# Editing an antibody Fv against a DUF4258 domain-containing protein

The target was a DUF4258 domain-containing protein from Pseudomonadota.

Target sequence, whose residues carry no prefix: MDYRLTPHAAARIAERAIPADWLDATLQEPGQLVELANPRCEYRRVFVRGGRRLLLRVVCEGDLVITALLTSKLAKYGVPES

Starting Fv, with heavy (H:) and light (L:) chains each numbered sequentially: VH: QVQLVQSGAEVKKPGESVKVSCKASGYTFIDYLIHWVRQAPGQGLEWMGWIDPEIDETQYNEKFKGRVTITADKSTSTAYMELSSLRSEDTAVYYCARGEDALDYWGQGTTVTVSS VL: DIQMTQSPSSLSASVGDRVTITCKASQNINDDLAWYQQKPGKAPKLLISSANILHSGVPSRFSGSGSGTDFTLTISSLQPEDFATYFCQQDYKNPYTFGQGTKVEIK

Here is the predicted structure of the unmutated complex.
């Protein structure tokens, strides 16, 4: 569960104001793990901030984080609203 | 200034395929989804699918899944939509549009006419 | 699929009138609703996102309201350039369906 960030991923995490503890939690205990085009996988976890549910989506190749995205559109990614 | 510029009009026969291009400029291409939406003559709008160019993830309207393929080329900031096994009811204007939430910028549209 | 039903299908109004267009979703879509304006021969233009957020550059006479299943687009004082067809769209879940459209004609 140790991981590395690409320069691109580091920039996206900063731009999107993704907390480091959210990234850590998503990679250690994902709510969903989705296989993408080999060798990529996506780790997904829901967080609450200010009463609002947010989905963190972390795209990896092995232990290398390629990018991370944050969205309030949970149903779009197959996450139950409740 | 955000621009989406689409390829020109196409005239096709039933059973053929069409591939429409959508060249993006004025923003970071991989930051936004590209959606495809069509409009038959005198009709409303119909969502076909989207692609996330950052990760090549796609979603399709089940109505078109199996006939539509959406791709993106990051090096040219261009998205493509290919519709196969064309029928006369596929005659429409095809739009690409940029969206993170709603579709904030649209291409000019590409008219595809399918006639025997 | 989530069905989006607009009312009315068309209307005629005078310059300066308040115009109200409604959009009803067949199930809850939270506030994941957009409004678009389309003029003949042109691509749609975004007016409102997230039910009530005015898109940059859109005149303040346009406003959106509602949540859940019932949504409203209001034009507080209709102008000649507002002759167009208006569409709602839900972006809550695939397929991201549009309403059938409301044609607004200026008397």
């Amino acid at each position: 569960m140790d991981y590395r960030l690409t320069p691109h991923a580091a920039a996206r995490i900063a731009e999107r104001a993704i907390p480091a503890d959210w990234l850590d939690a998503t990679l250690q205990e994902p709510g969903q793990l989705v296989e993408l085009a080999n060798p990529r996988c996506e780790y997904r976890r829901v967080f609450v901030r200010g009463g609002r549910r947010l989905l963190l989506r972390v795209v990896c190749e092995g232990d290398l984080v390629i990018t991370a995205l944050l969205t309030s559109k949970l149903a779009k990614y197959g996450v139950p609203e409740s | 200034q955000v621009q989406l510029v689409q390829s020109g009009a196409e005239v096709k026969k039933p059973g053929e395929s069409v591939k429409v291009s959508c060249k993006a400029s004025g923003y970071t291409f991989i930051d936004y989804l590209i959606h495809w939406v069509r409009q038959a003559p005198g009709q409303g709008l119909e969502w076909m699918g989207w692609i996330d160019p950052e990760i090549d993830e796609t979603q399709y309207n089940e109505k078109f899944k199996g006939r539509v393929t959406i791709t993106a080329d990051k090096s040219t900031s261009t998205a493509y939509m290919e519709l196969s096994s064309l029928r006369s009811e596929d005659t429409a204007v095809y739009y690409c549009a940029r969206g993170e939430d709603a579709l904030d910028y649209w291409g000019q549209g590409t008219t595809v006419t399918v006639s025997s | 699929d989530i069905q989006m039903t607009q009312s009315p299908s068309s209307l005629s109004a005078s310059v300066g009138d308040r115009v109200t267009i409604t959009c009803k979703a067949s199930q809850n879509i939270n506030d994941d609703l957009a409004w678009y304006q389309q003029k003949p021969g042109k691509a749609p233009k975004l007016l409102i996102s997230s039910a009530n957020i005015l898109h940059s550059g859109v005149p303040s006479r346009f406003s959106g309201s509602g949540s859940g299943t019932d949504f409203t687009l209001t034009i507080s004082s209709l102008q000649p350039e507002d002759f167009a067809t208006y569409f709602c769209q839900q972006d809550y879940k695939n397929p991201y369906t549009f309403g059938q459209g409301t044609k607004v004609e200026i008397k």

Every structure here, and every gain, loss or tie, came from computation rather than measurement.

## Round 1: L:Y92→F

With L:Y92→F, the design was predicted to bind more weakly. The tyrosine, in CDR-L3, had rested against target A75 and E81, but the variant could not be placed on the target with confidence. Phenylalanine lacks only the hydroxyl, so that polar tip may have mattered beside the charged E81. The starting Fv remained the working design.

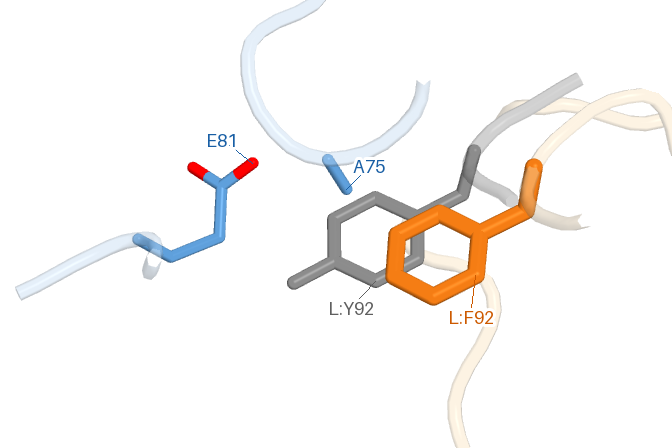
L:Y92→F beside A75 and E81, with the old side chain in gray, the new one in orange and target residues in blue. Throughout, dashed lines are the polar contacts of just the one model drawn; some don't hold up in repeat predictions, and the text doesn't count them.

## Round 2: H:L33→E + L:A51→V + L:H55→Q

The combination H:L33→E + L:A51→V + L:H55→Q outperformed the working design in silico. In CDR-H1, the leucine had made no lasting contact, whereas the glutamate formed a salt bridge with K76, on a target helix. Neither CDR-L2 position engaged the target before or after. Elsewhere, H:D101 gained a salt bridge with K73, and L:Y96 stopped packing against K76.

Pairing an acid with K76 was a plausible source of the gain, but this round could not separate the edits. All three were carried forward.

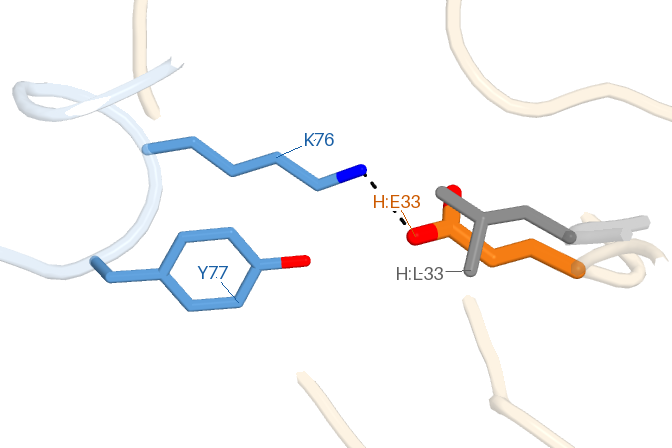
H:L33→E shown with target K76 and Y77.

## Round 3: H:I55→Y

Predicted affinity was far lower after H:I55→Y. This CDR-H2 isoleucine had made a hydrophobic contact with V59, on a target strand. No reliable pose emerged for the tyrosine variant, perhaps because the large ring could not fit a space suited to a compact aliphatic group. Isoleucine stayed.

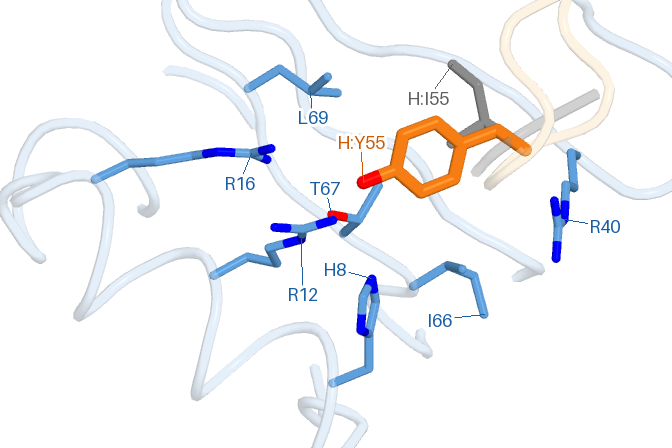
H:I55→Y laid onto the earlier design's pose, among target residues including H8, R12, R16, T67 and L69.

## Round 4: L:Y96→N

L:Y96→N left predicted affinity essentially unchanged. By now this CDR-L3 tyrosine only grazed K76, and asparagine made no persistent contact. Nearby, L:Y92 gained a backbone-to-backbone hydrogen bond with K76. The ring seemed to contribute little directly, but the edit offered no advantage and was not adopted.

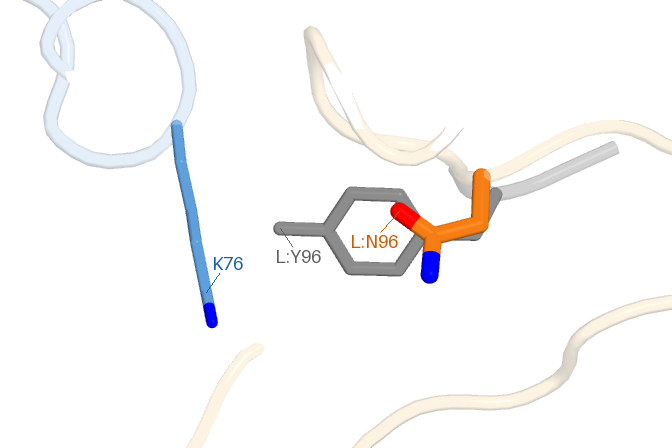
L:Y96→N next to target K76.

## Round 5: H:D52→Y

The H:D52→Y variant was predicted to bind much more tightly. The aspartate, in CDR-H2, had only brushed L69 on a target strand. Tyrosine packed against that leucine and hydrogen-bonded to R16 on a helix, although H:E57 lost its salt bridge with R44.

Tyrosine probably suited this spot because it offered both a ring for the hydrophobic side chain and a polar group for the arginine. The edit joined the working design.

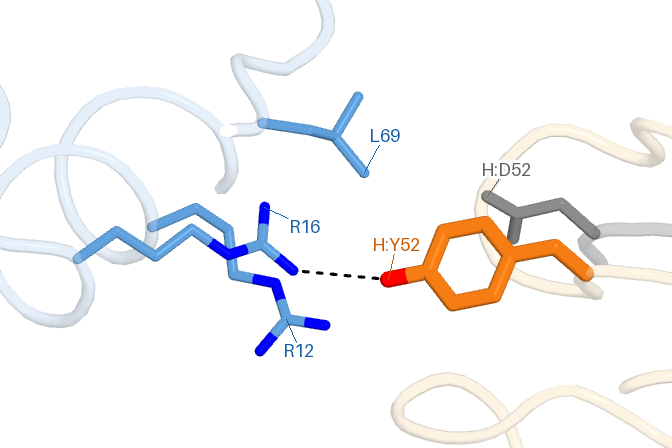
H:D52→Y with target R12, R16 and L69.

## Round 6: H:E100→N

Predicted affinity rose with H:E100→N. The CDR-H3 glutamate had made a backbone hydrogen bond to K76, while asparagine had no stable contact with the target, so the contacts did not explain the gain. One possibility was that removing an unpaired charge eased the cost of shedding water. The edit was kept.

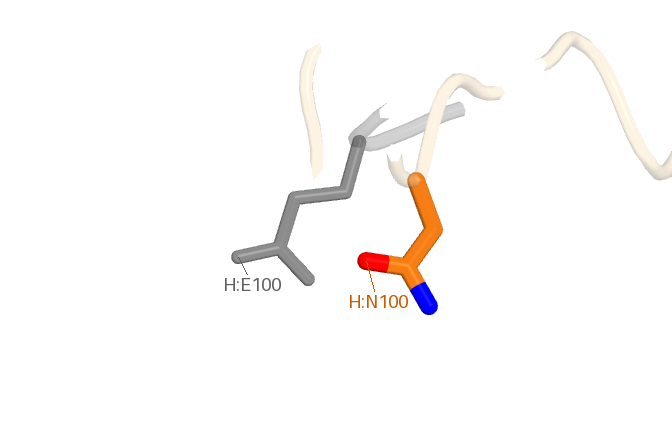
H:E100→N, with no target residue close enough to be drawn.

## Round 7: H:E57→R

H:E57→R underperformed by a wide margin in silico. The CDR-H2 glutamate had formed a salt bridge with target R57, while also lying near the like-charged E42. With arginine, the model found no convincing pose. Losing the acidic partner for R57 probably outweighed any relief near E42, and a positive charge could have added repulsion. Glutamate was retained.

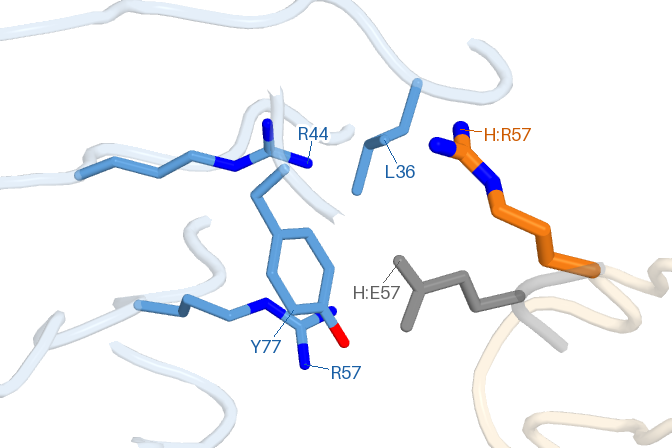
H:E57→R with target L36, R44, R57 and Y77.

## Round 8: L:D32→H

After L:D32→H, the Fv was predicted to bind more weakly. In CDR-L1, aspartate had both packed against K73, in a target loop, and formed a salt bridge with it. Histidine made only glancing contact. H:D101 gained a backbone hydrogen bond to K73, but this apparently could not replace the charge pairing. The edit was dropped.

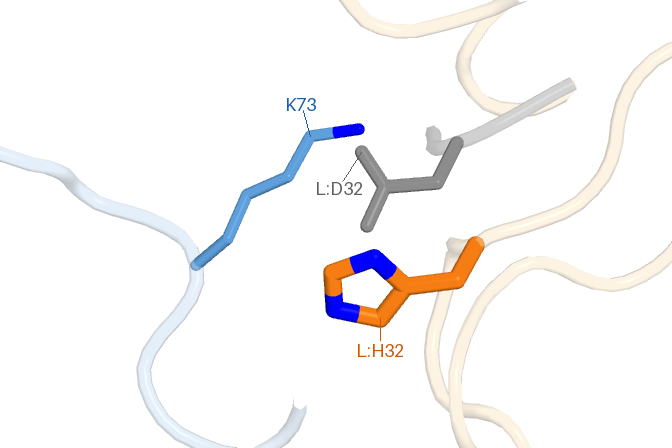
L:D32→H beside target K73.

## Round 9: H:E54→D

H:E54→D lowered predicted affinity sharply. This CDR-H2 glutamate had hydrogen-bonded to and packed against H8 and T67, and had formed salt bridges with R12 and R16. Aspartate kept only the hydrogen bond to H8 and the bridge to R12. The neighboring H:I55 also lost its packing on V59.

The charge was unchanged, which suggested that reach mattered: a side chain shorter by one methylene seemed unable to serve both the helix and the strand. The working design kept glutamate.

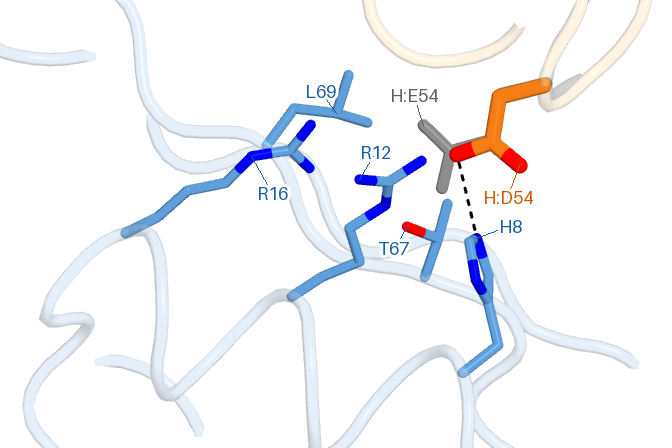
H:E54→D among target H8, R12, R16, T67 and L69.

## Round 10: H:E57→Y

The design carrying H:E57→Y was predicted to bind far more weakly. Tyrosine removed the carboxylate that had paired with target R57, and its pose was too uncertain to interpret. Since a neutral residue fared poorly too, repulsion alone was unlikely to explain round 7. Both results pointed to a need for the acid, though added bulk may also have hurt. The edit was set aside.

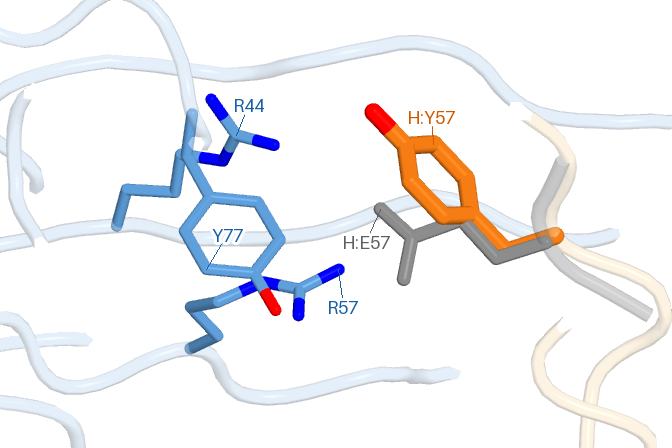
H:E57→Y laid onto the earlier design's pose, with target R44, R57 and Y77.

## Round 11: H:E54→Y

For H:E54→Y, predicted affinity was much lower. Tyrosine packed against I66 and T67 and made a backbone hydrogen bond to R40, but gave up the glutamate's links to H8, R12 and R16. H:Y52 lost its hydrogen bond to R16, and H:D101 its salt bridge with K73.

The light chain gained contacts, with L:D31 pairing with R52, L:D91 packing on K73 and L:Y92 hydrogen-bonding to E81. These apparently could not compensate. Taken with round 9, the result suggested that this position needed both charge and the right length. Glutamate stayed again.

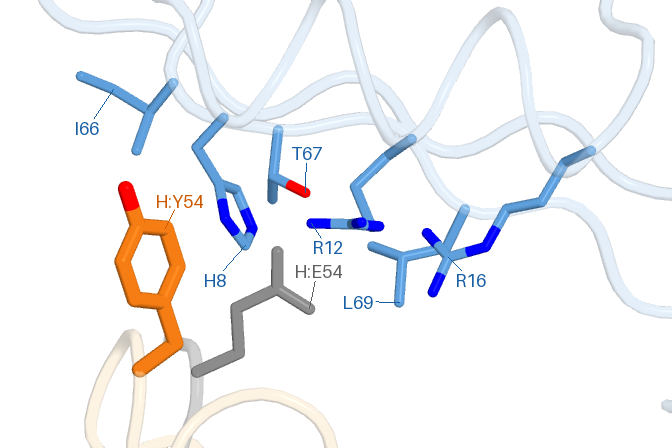
H:E54→Y surrounded by target H8, R12, R16, I66, T67 and L69.

## Round 12: H:E33→N

In silico, H:E33→N underperformed heavily. The salt bridge with K76 vanished, and asparagine held no steady contact in its place. H:W50 also lost its packing on K76, while L:Y96 packed against that lysine and L:D91 gained a backbone hydrogen bond to it.

This single edit supported the value of an acid here, since neither leucine nor a neutral amide had engaged K76. It was not carried forward.

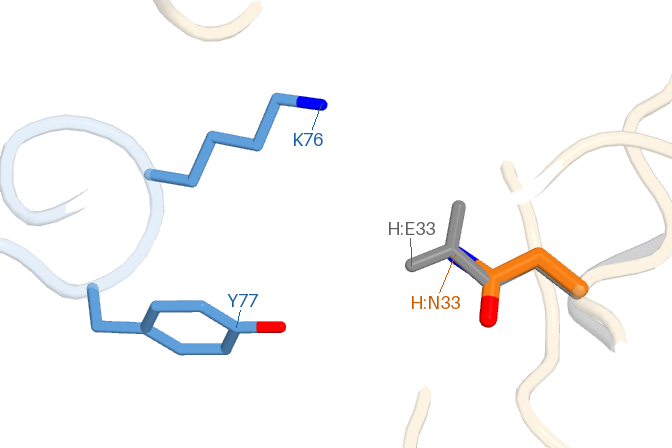
H:E33→N near target K76 and Y77.

## Round 13: L:Y96→Q

L:Y96→Q gave a lower predicted affinity. Like tyrosine, glutamine made only slight contact with K76. L:Y92 gained the backbone hydrogen bond seen in round 4, but H:Q59 lost its hydrogen bond to the K76 backbone. That indirect loss might explain why glutamine cost something when asparagine had not, although the working designs also differed. Tyrosine remained.

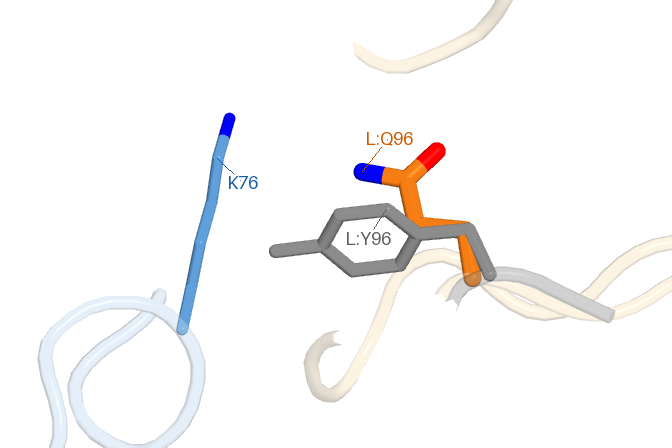
L:Y96→Q alongside target K76.

## Round 14: H:I30→T + H:N100→E + L:D31→L

Together, H:I30→T + H:N100→E + L:D31→L made the predicted affinity far lower. In CDR-H1, isoleucine had lightly touched H8 and R12, and threonine grazed only R12. Glutamate at H:100 restored the backbone hydrogen bond to K76. The CDR-L1 position had no lasting contact with either side chain. Elsewhere, H:I55 no longer packed on V59.

Reversing round 6 may have contributed, but no single edit could be assigned the loss. None was kept.

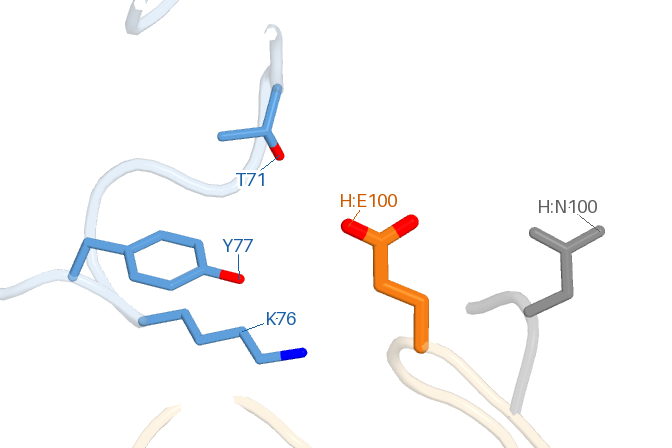
H:N100→E with target T71, K76 and Y77.

## Round 15: H:D31→W

With H:D31→W, the design was predicted to bind much more weakly. The CDR-H1 aspartate had formed a salt bridge with R12, and tryptophan packed against that arginine instead. Aromatic rings can interact favorably with arginine, but here the charge pair appeared to be worth more. The edit was discarded.

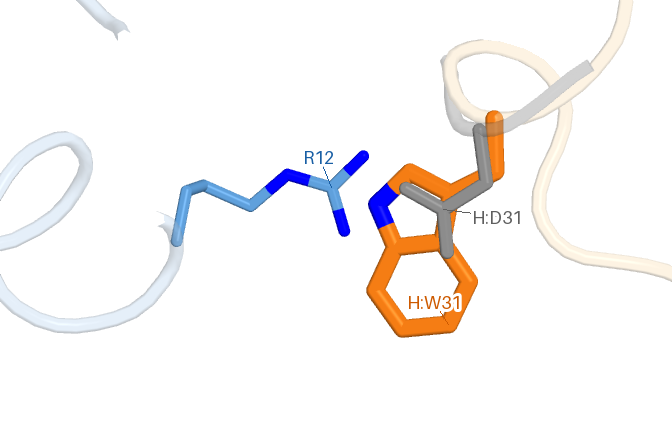
H:D31→W beside target R12.

## The final design

The best design overall came from round 6 and carried H:L33→E + H:D52→Y + H:E100→N + L:A51→V + L:H55→Q. It far outperformed the starting Fv in silico, and its interface was modelled with confidence.

Final sequence: VH: QVQLVQSGAEVKKPGESVKVSCKASGYTFIDYEIHWVRQAPGQGLEWMGWIYPEIDETQYNEKFKGRVTITADKSTSTAYMELSSLRSEDTAVYYCARGNDALDYWGQGTTVTVSS VL: DIQMTQSPSSLSASVGDRVTITCKASQNINDDLAWYQQKPGKAPKLLISSVNILQSGVPSRFSGSGSGTDFTLTISSLQPEDFATYFCQQDYKNPYTFGQGTKVEIK

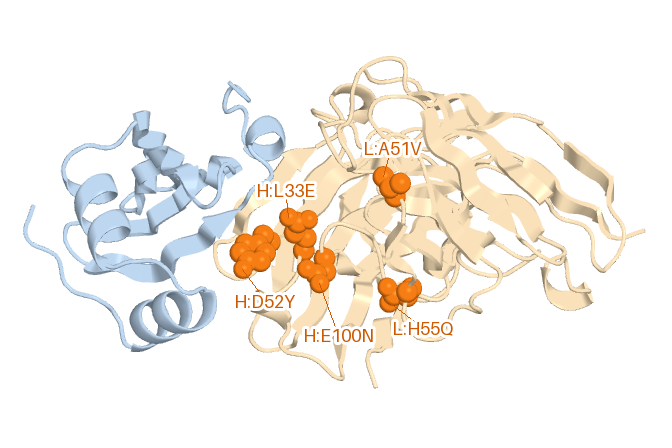
The whole final complex, with the target in pale blue, the binder in pale orange and side chains that differ from the start as orange spheres.

## What this target wants from a binder

Above all, the predictions favored well-placed acids facing the target's basic residues. H:E54 reached R12 and R16 along with H8 and T67, and needed glutamate's length as well as its charge. H:D31 paired with R12, H:E33 with K76 and H:E57 with R57. K73 was held by L:D32 and by the untested L:D91 and H:D101.

Packing called for closely matched side chains: tyrosine at H:52 for L69 and R16, compact isoleucine at H:55 for V59, and tyrosine rather than phenylalanine at L:92 for A75 and E81. H:W50 and H:Q59 also contacted K76 but were never varied.

The predictions argued against shortening H:E54, putting a bulky ring at H:55, or trading a salt-bridging acid for an aromatic, neutral or positive residue. Negative charge was not favored everywhere, however: at H:52 and H:100, where the acids had formed no salt bridge, neutral replacements raised predicted affinity.